Client: The target is a lipocalin-like domain-containing protein from Bacillaceae, and the binder is a 67-residue minibinder. How does the starting design sit?

Target: MKRFMLFIILLFVLSACQSEPPKTKFIGETENWKAIAEVKTEEKKNKFILQYKGNEINSIGEFEFKLSSSNGQWGMGAIELNSDGTFKEENKNADTLSIFKASEKNVTIKWNDKEETFSLN

Starting design: DEVHRLRRDDFSFEFVYDPARDKYLVYYRALRDGRPGRFRWSVPPDGSPEELLDRYYDDFAARTRAQ

Predicted complex (target, then binder):
Amino acid sequence: MKRFMLFIILLFVLSACQSEPPKTKFIGETENWKAIAEVKTEEKKNKFILQYKGNEINSIGEFEFKLSSSNGQWGMGAIELNSDGTFKEENKNADTLSIFKASEKNVTIKWNDKEETFSLN
Amino acid sequence: DEVHRLRRDDFSFEFVYDPARDKYLVYYRALRDGRPGRFRWSVPPDGSPEELLDRYYDDFAARTRAQ
């Protein structure tokens, strides 16, 4: 049975096939906005990034957003864009982590009496 | 700094004064529908937390409505 060890090694290699890891990054965009929701699983953190797609960054002023899912809602208001037209937020709250992990998520953004709602996929 | 906790109707509010920005940060959540949720806002610090809640309550509550 001199080749039996080689066969066992081959079976071990085949069993090393791994399932695809859980989705950790969700992206969506509309005419005026792009949003990224990211789960940093090892650190138990979430990262949320908004990017205004228009040219008049300074005209946005204070705005608000809400991330809605089957696992709950998370939102912030009275916020402003950075000079590069982005807003970034990290958090470690367990309730928000559950919201960010949901497979179906929507973002609503309200600015200057305007409103857009879009999915993150 | 000190967290001032208030409850009104089906909502819980936490007011935290932010001296660097000279604003109250307002963290709030709906208590009733069983889904977790957290919201953060800021308001000018031109009143006590109780007075500010009276002034802004309808705005805070409206933001928790489902789309």

Consultant: All structures and binding outcomes here are computed, and none is measured. The binder's fourth strand pairs backbone to backbone with the target's Gln73, Gly75 and Gly77. The binder's Phe39 and Trp41 rest on that strand and its neighbour, while its Lys23 and Arg63 form salt bridges with the target's Glu62 and Glu64, respectively.

Client: The first round swaps in p.Ser42Pro and p.Thr64Ala. Ser42 grazes the target's Gly77 and Ala78, and Thr64 its Gln73. How is the favourability of binding affected?

Consultant: It is predicted to fall sharply, with no reliable pose. Proline lacks a backbone NH and may distort the pairing strand, though neither swap is tested alone.

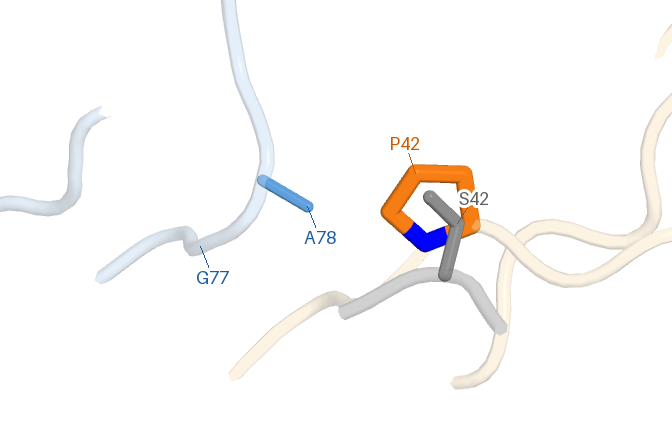
The p.Ser42Pro swap by Gly77 and Ala78, with the old side chain gray, the new orange and target residues blue. These views use one predicted model apiece and draw its polar contacts as dashes; the text follows the consensus of the predictions, so the two can differ.

Client: Phe39 lies against the target's Lys66, Gln73 and Gly75. With p.Phe39Asp, does the binder hold on any differently?

Consultant: Yes, its predicted hold is far weaker, and no dependable pose emerges. Glycine leaves an exposed patch that a ring can probably cover and a small carboxylate cannot.

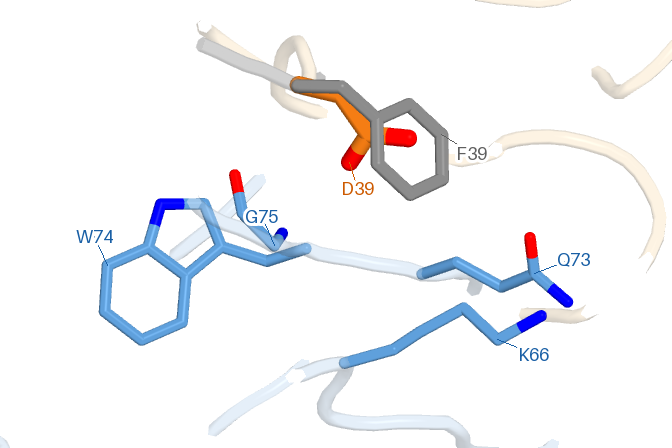
The p.Phe39Asp variant laid onto the earlier pose, by the target's Lys66, Gln73, Trp74 and Gly75.

Client: Arg63 pairs with the target's Glu64, and its backbone hydrogen-bonds to the target's Lys66. What would you anticipate from p.Arg63Lys?

Consultant: A decline in predicted binding. The salt bridge survives, but the hydrogen bond goes. Arginine's broader charged group may suit this spot better.

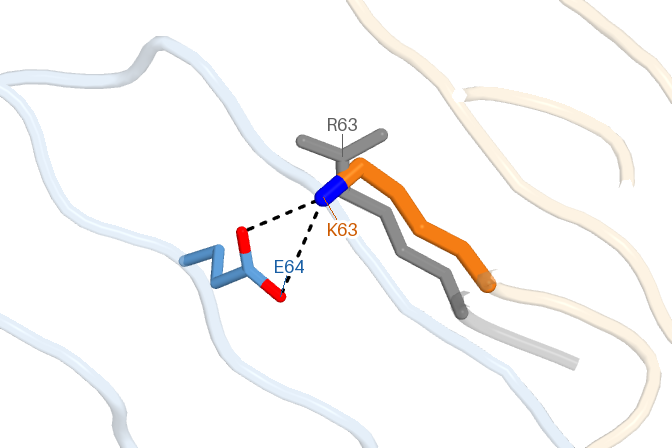
The p.Arg63Lys swap by the target's Glu64.

Client: Arg38 pairs through its backbone with the target's Gln73 and Gly75 and touches its Asn93; binder Ala66 has no steady contact. Do p.Arg38Trp and p.Ala66Gly make it stick better?

Consultant: No, predicted binding is worse. Trp38 keeps those contacts and adds the target's Thr96, while Gly66 skims the target. The binder's Arg29 gains a salt bridge to the target's Asp95, and its Arg65 loses a hydrogen bond to the target's Lys66. These mixed changes leave the decline unexplained.

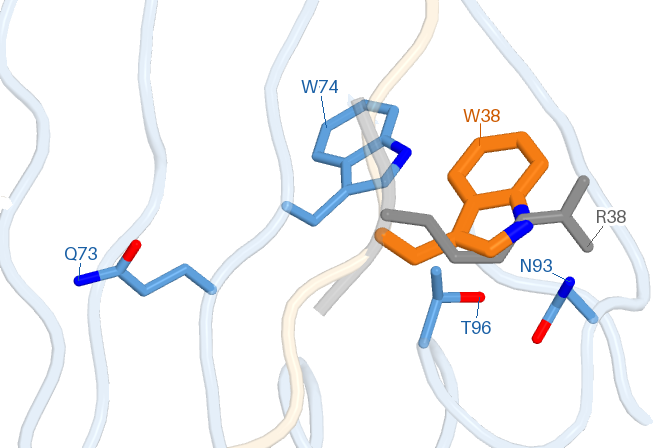
The p.Arg38Trp swap by the target's Gln73, Trp74, Asn93 and Thr96.

Client: Arg35 brushes the target's Ser70, Gly72 and Gln73, and Arg65 has that bond to Lys66. What is your verdict on p.Arg35Tyr with p.Arg65Pro?

Consultant: Neutral; predicted binding is about flat, so the starting design remains the running best. Tyr35 lies along the target's Ser70 to Gln73 and hydrogen-bonds to its Ser69 backbone, while Pro65 loses contact. Gain and loss may cancel.

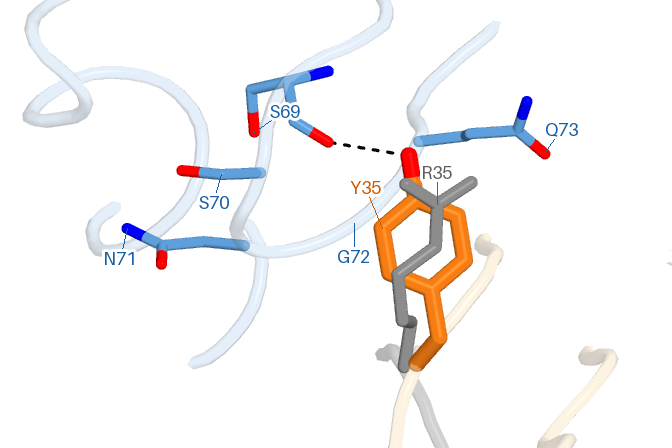
The p.Arg35Tyr swap by the target's Ser69 to Gln73.

Client: Back to Arg63, partner of the target's Glu64 and Lys66. Is p.Arg63Glu bad news?

Consultant: Yes, predicted binding suffers badly, with no convincing pose. A negative charge facing Glu64 probably turns attraction into repulsion.

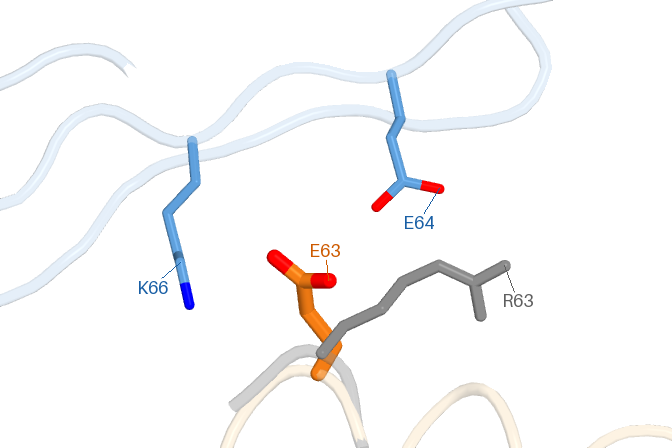
The p.Arg63Glu swap by the target's Glu64 and Lys66.

Client: Pro36 pairs with the target's Gln73 and touches its Asp95; Arg40 pairs with its Gly75 and Gly77 and touches its Met76. How do p.Pro36Tyr and p.Arg40Trp affect favourability?

Consultant: It drops steeply in the prediction, and the pose is uncertain. Either bulky ring might disturb the strand pairing.

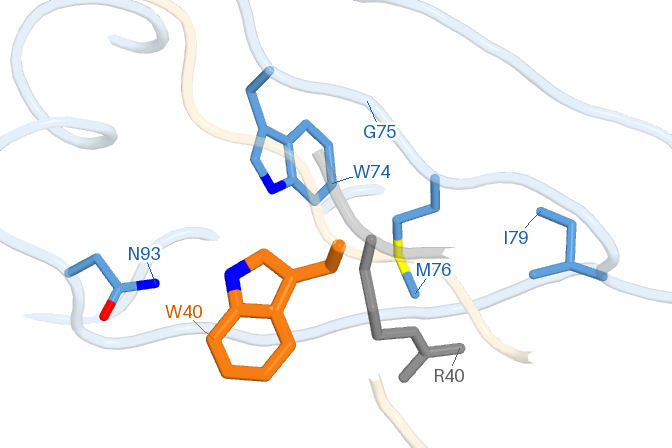
The p.Arg40Trp swap by the target's Trp74, Gly75, Met76, Ile79 and Asn93.

Client: Next come p.Pro36Leu, p.Trp41Phe and p.Thr64Asn. Pro36 and Thr64 sit as before, and Trp41 covers the target's Glu64 and Met76 to Ala78. Does the hold change?

Consultant: Yes, it is expected to be much weaker, without a trustworthy pose. Both rounds replacing Pro36 go this way, hinting that its rigidity matters, but other swaps accompany it each time.

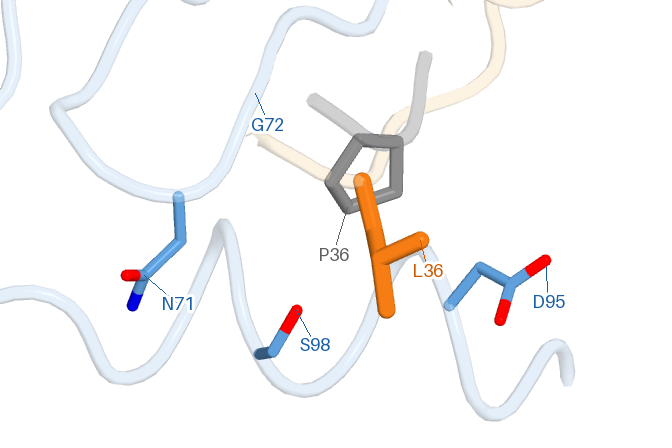
The p.Pro36Leu swap by the target's Asn71, Gly72, Asp95 and Ser98.

Client: Arg38 touches the target's Asn93, Phe39 covers its Lys66, Gln73 and Gly75, and binder Ala66 is free. What would you anticipate from p.Arg38Leu, p.Phe39Met and p.Ala66Asn?

Consultant: A predicted decline. Leu38 keeps the backbone pairing and meets the target's Trp74 and Thr96, Asn66 grazes its Gln73, and the Arg29 bridge appears again. Met39 reaches only the target's Gly75, so losing the ring is a plausible cost.

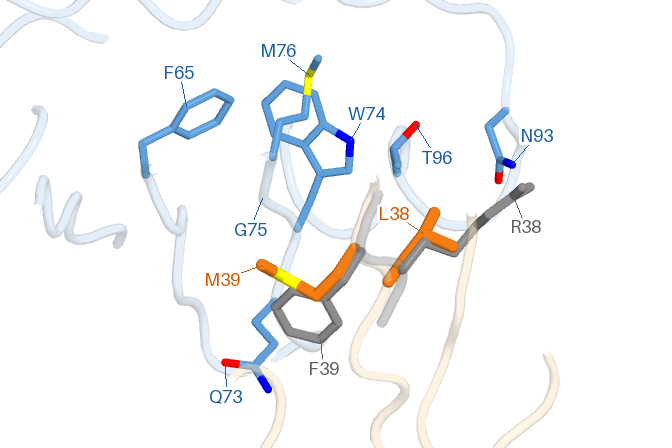
The p.Arg38Leu and p.Phe39Met swaps by the target's Gln73 to Met76, Asn93 and Thr96.

Client: Phe39 and Arg40 flank the target's Gly75, and Arg63 bridges to its Glu64. Do p.Phe39Leu, p.Arg40Glu and p.Arg63Glu improve sticking?

Consultant: No, modelled binding is far worse, with no credible pose. Since p.Arg63Glu does that alone, we learn little about the other swaps.

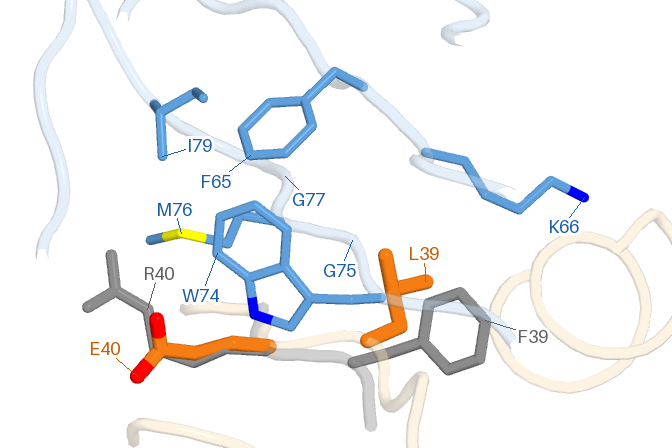
The variant with p.Arg40Glu and p.Phe39Leu laid onto the earlier pose, by the target's Lys66 and Trp74 to Gly77.

Client: Arg38 touches the target's Asn93, and Trp41 spans its Glu64 and Met76 to Ala78. Your verdict on p.Arg38Leu with p.Trp41Thr?

Consultant: Very favourable; predicted binding rises greatly, making this the running best. Leu38 keeps the pairing and rests on the target's Asp95, while Thr41 touches just its Gly77. The binder's Arg29 and Arg40 bridge to the target's Asp95 and Glu89, respectively. Threonine favours strands and may let this one settle, although neither swap is isolated.

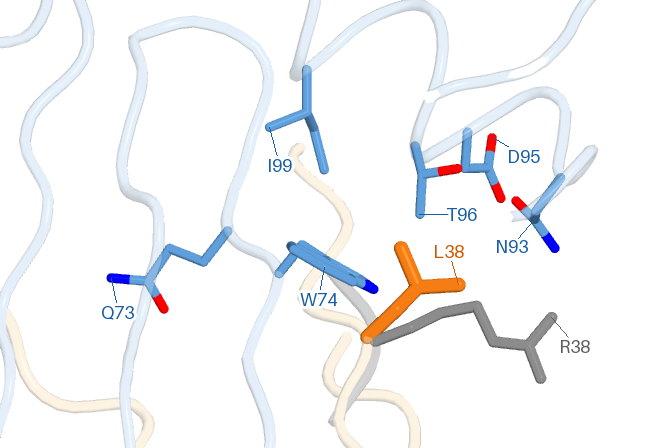
The p.Arg38Leu swap by the target's Trp74, Asn93, Asp95, Thr96 and Ile99.

Client: In that design, Phe39 covers the target's Lys66 and Gly75, and Arg40 holds its Gly75, Gly77 and Glu89. Are p.Phe39Asn and p.Arg40Ile bad news?

Consultant: Yes, computed binding suffers heavily, and the pose shifts. Asn39 hardly reaches the target's Gly75. Ile40 still pairs with Gly75 but lies against the target's Glu64, Lys66 and Met76. Losing the ring and the charge together probably unseats the strand.

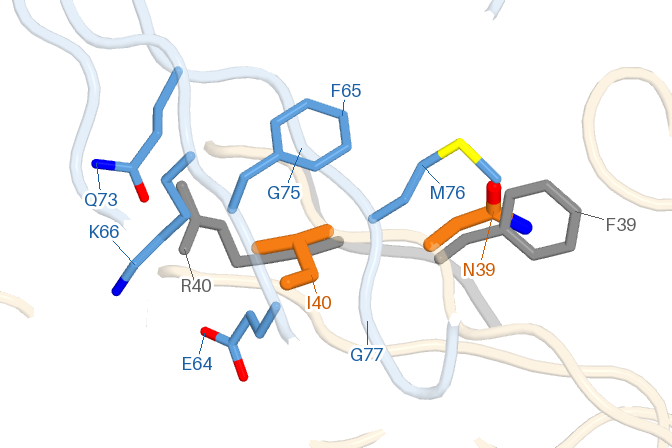
The p.Arg40Ile and p.Phe39Asn swaps, with the old binder laid onto the new pose, by the target's Glu64, Lys66, Gly75 and Met76.

Client: With Phe39 still over the target's Lys66 and Gly75, how does p.Phe39Ser alone affect favourability?

Consultant: It is predicted to plunge, leaving no reliable pose. Serine is uncharged, so the earlier aspartate result probably reflects the missing ring as well.

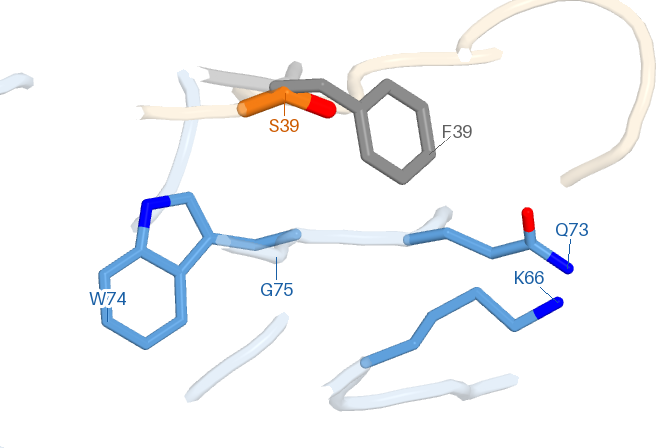
The p.Phe39Ser swap by the target's Lys66, Gln73, Trp74 and Gly75.

Client: Gly37 only skims the target's Gln73. Does p.Gly37Ser change the hold?

Consultant: Yes, it is predicted to hold better and becomes the running best. Ser37 nestles against Gln73 and hydrogen-bonds to it, and the binder's Thr64 backbone bonds to it too. Serine probably helps by adding a polar partner and stiffening the strand.

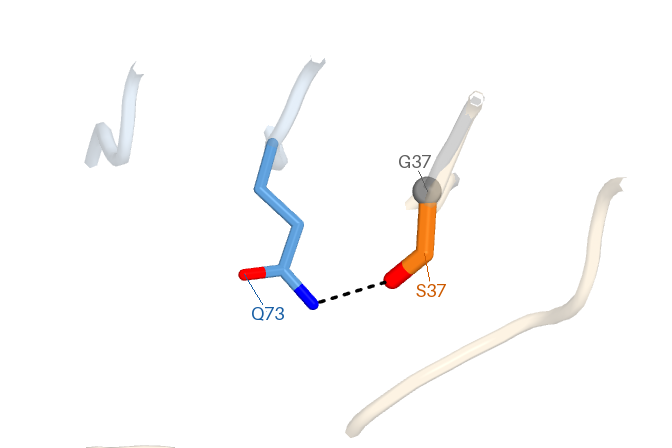
The p.Gly37Ser swap by the target's Gln73.

Client: Lys23 bridges to the target's Glu62, Leu31 has no steady contact, and Thr64 bonds to the target's Gln73. What would you anticipate from p.Lys23Arg, p.Leu31Val and p.Thr64Leu?

Consultant: A predicted improvement, so all are carried forward. Arg23 and Leu64 only graze the target, and Val31 stays clear. Phe39 gains the target's Trp74, but the binder's Arg63 and Arg65 lose their bonds to its Lys66. With polar contacts lost, the gain has no clear explanation.

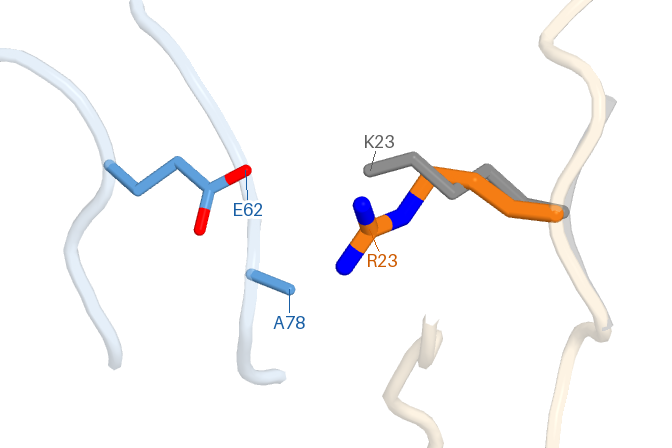
The p.Lys23Arg swap by the target's Glu62 and Ala78.

Client: Phe39 now covers the target's Lys66 and Gln73 to Gly75, and Ser42 brushes its Gly77 and Ala78. Do p.Phe39Thr and p.Ser42Tyr make it stick better?

Consultant: No, predicted binding is much worse. Thr39 retains only Gly75, and Tyr42 adds nothing. The lost ring is again the likely cause.

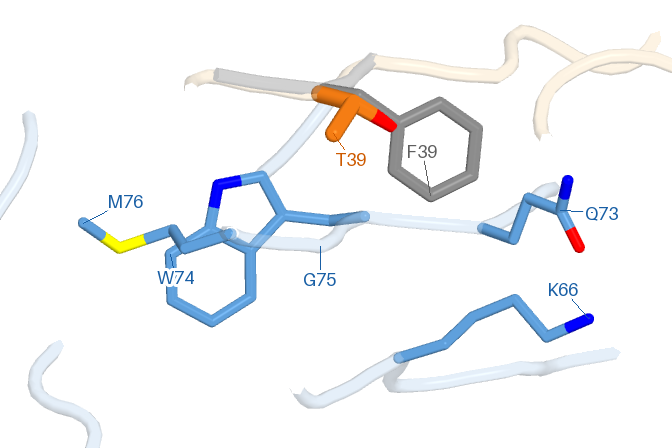
The p.Phe39Thr swap by the target's Lys66 and Gln73 to Met76.

Client: Ser42 still sits lightly by the target's Gly77 and Ala78. Your verdict on p.Ser42Asn?

Consultant: Neutral; predicted binding barely moves, and the running best stands. Asn42 hydrogen-bonds to the Ala78 backbone, perhaps only replacing a bond to water.

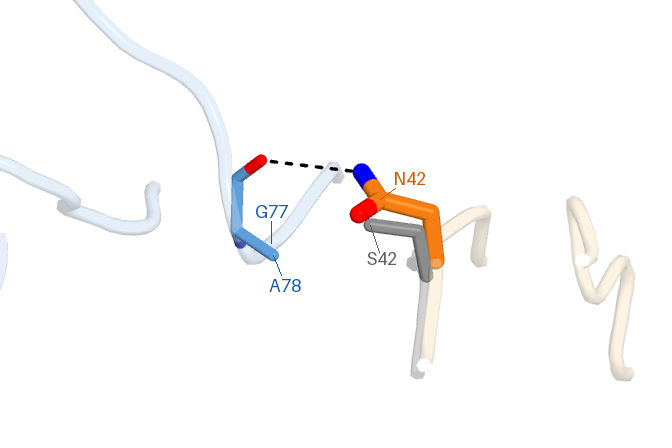
The p.Ser42Asn swap by the target's Gly77 and Ala78.

Client: Which design is best overall?

Consultant: The one carrying p.Lys23Arg, p.Leu31Val, p.Gly37Ser, p.Arg38Leu, p.Trp41Thr and p.Thr64Leu. It is predicted to bind far better than the start, with a confidently modelled interface.

Final design: DEVHRLRRDDFSFEFVYDPARDRYLVYYRAVRDGRPSLFRTSVPPDGSPEELLDRYYDDFAARLRAQ

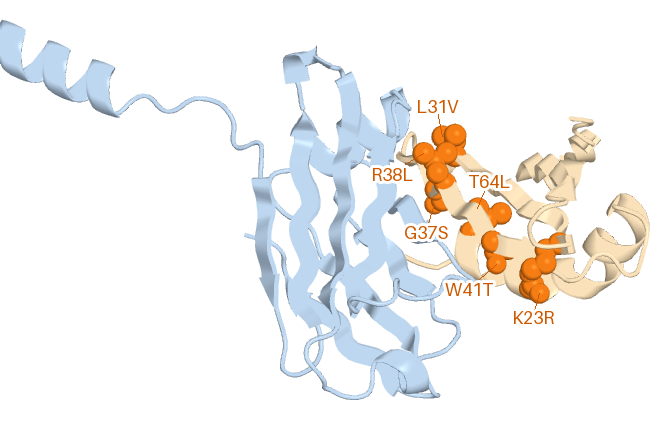
The final complex, target pale blue and binder pale orange, with changed side chains as orange spheres.

Client: So what does this target want?

Consultant: The predictions favour a binder strand paired with the target's Gln73, Gly75 and Gly77 through positions 36, 38 and 40. On that strand they favour phenylalanine at 39 to cover Gly75 and its neighbours, serine at 37 for Gln73, and leucine at 38 together with threonine at 41. Pro36 and Arg40 look worth keeping, though neither is changed alone. Binder arginines at 63 and 29 meet the target's Glu64 and Asp95. The predictions argue against giving up the ring at 39, against negative charge at 63 and, less certainly, against proline at 42. Extra contacts at the edges bring no dependable gain.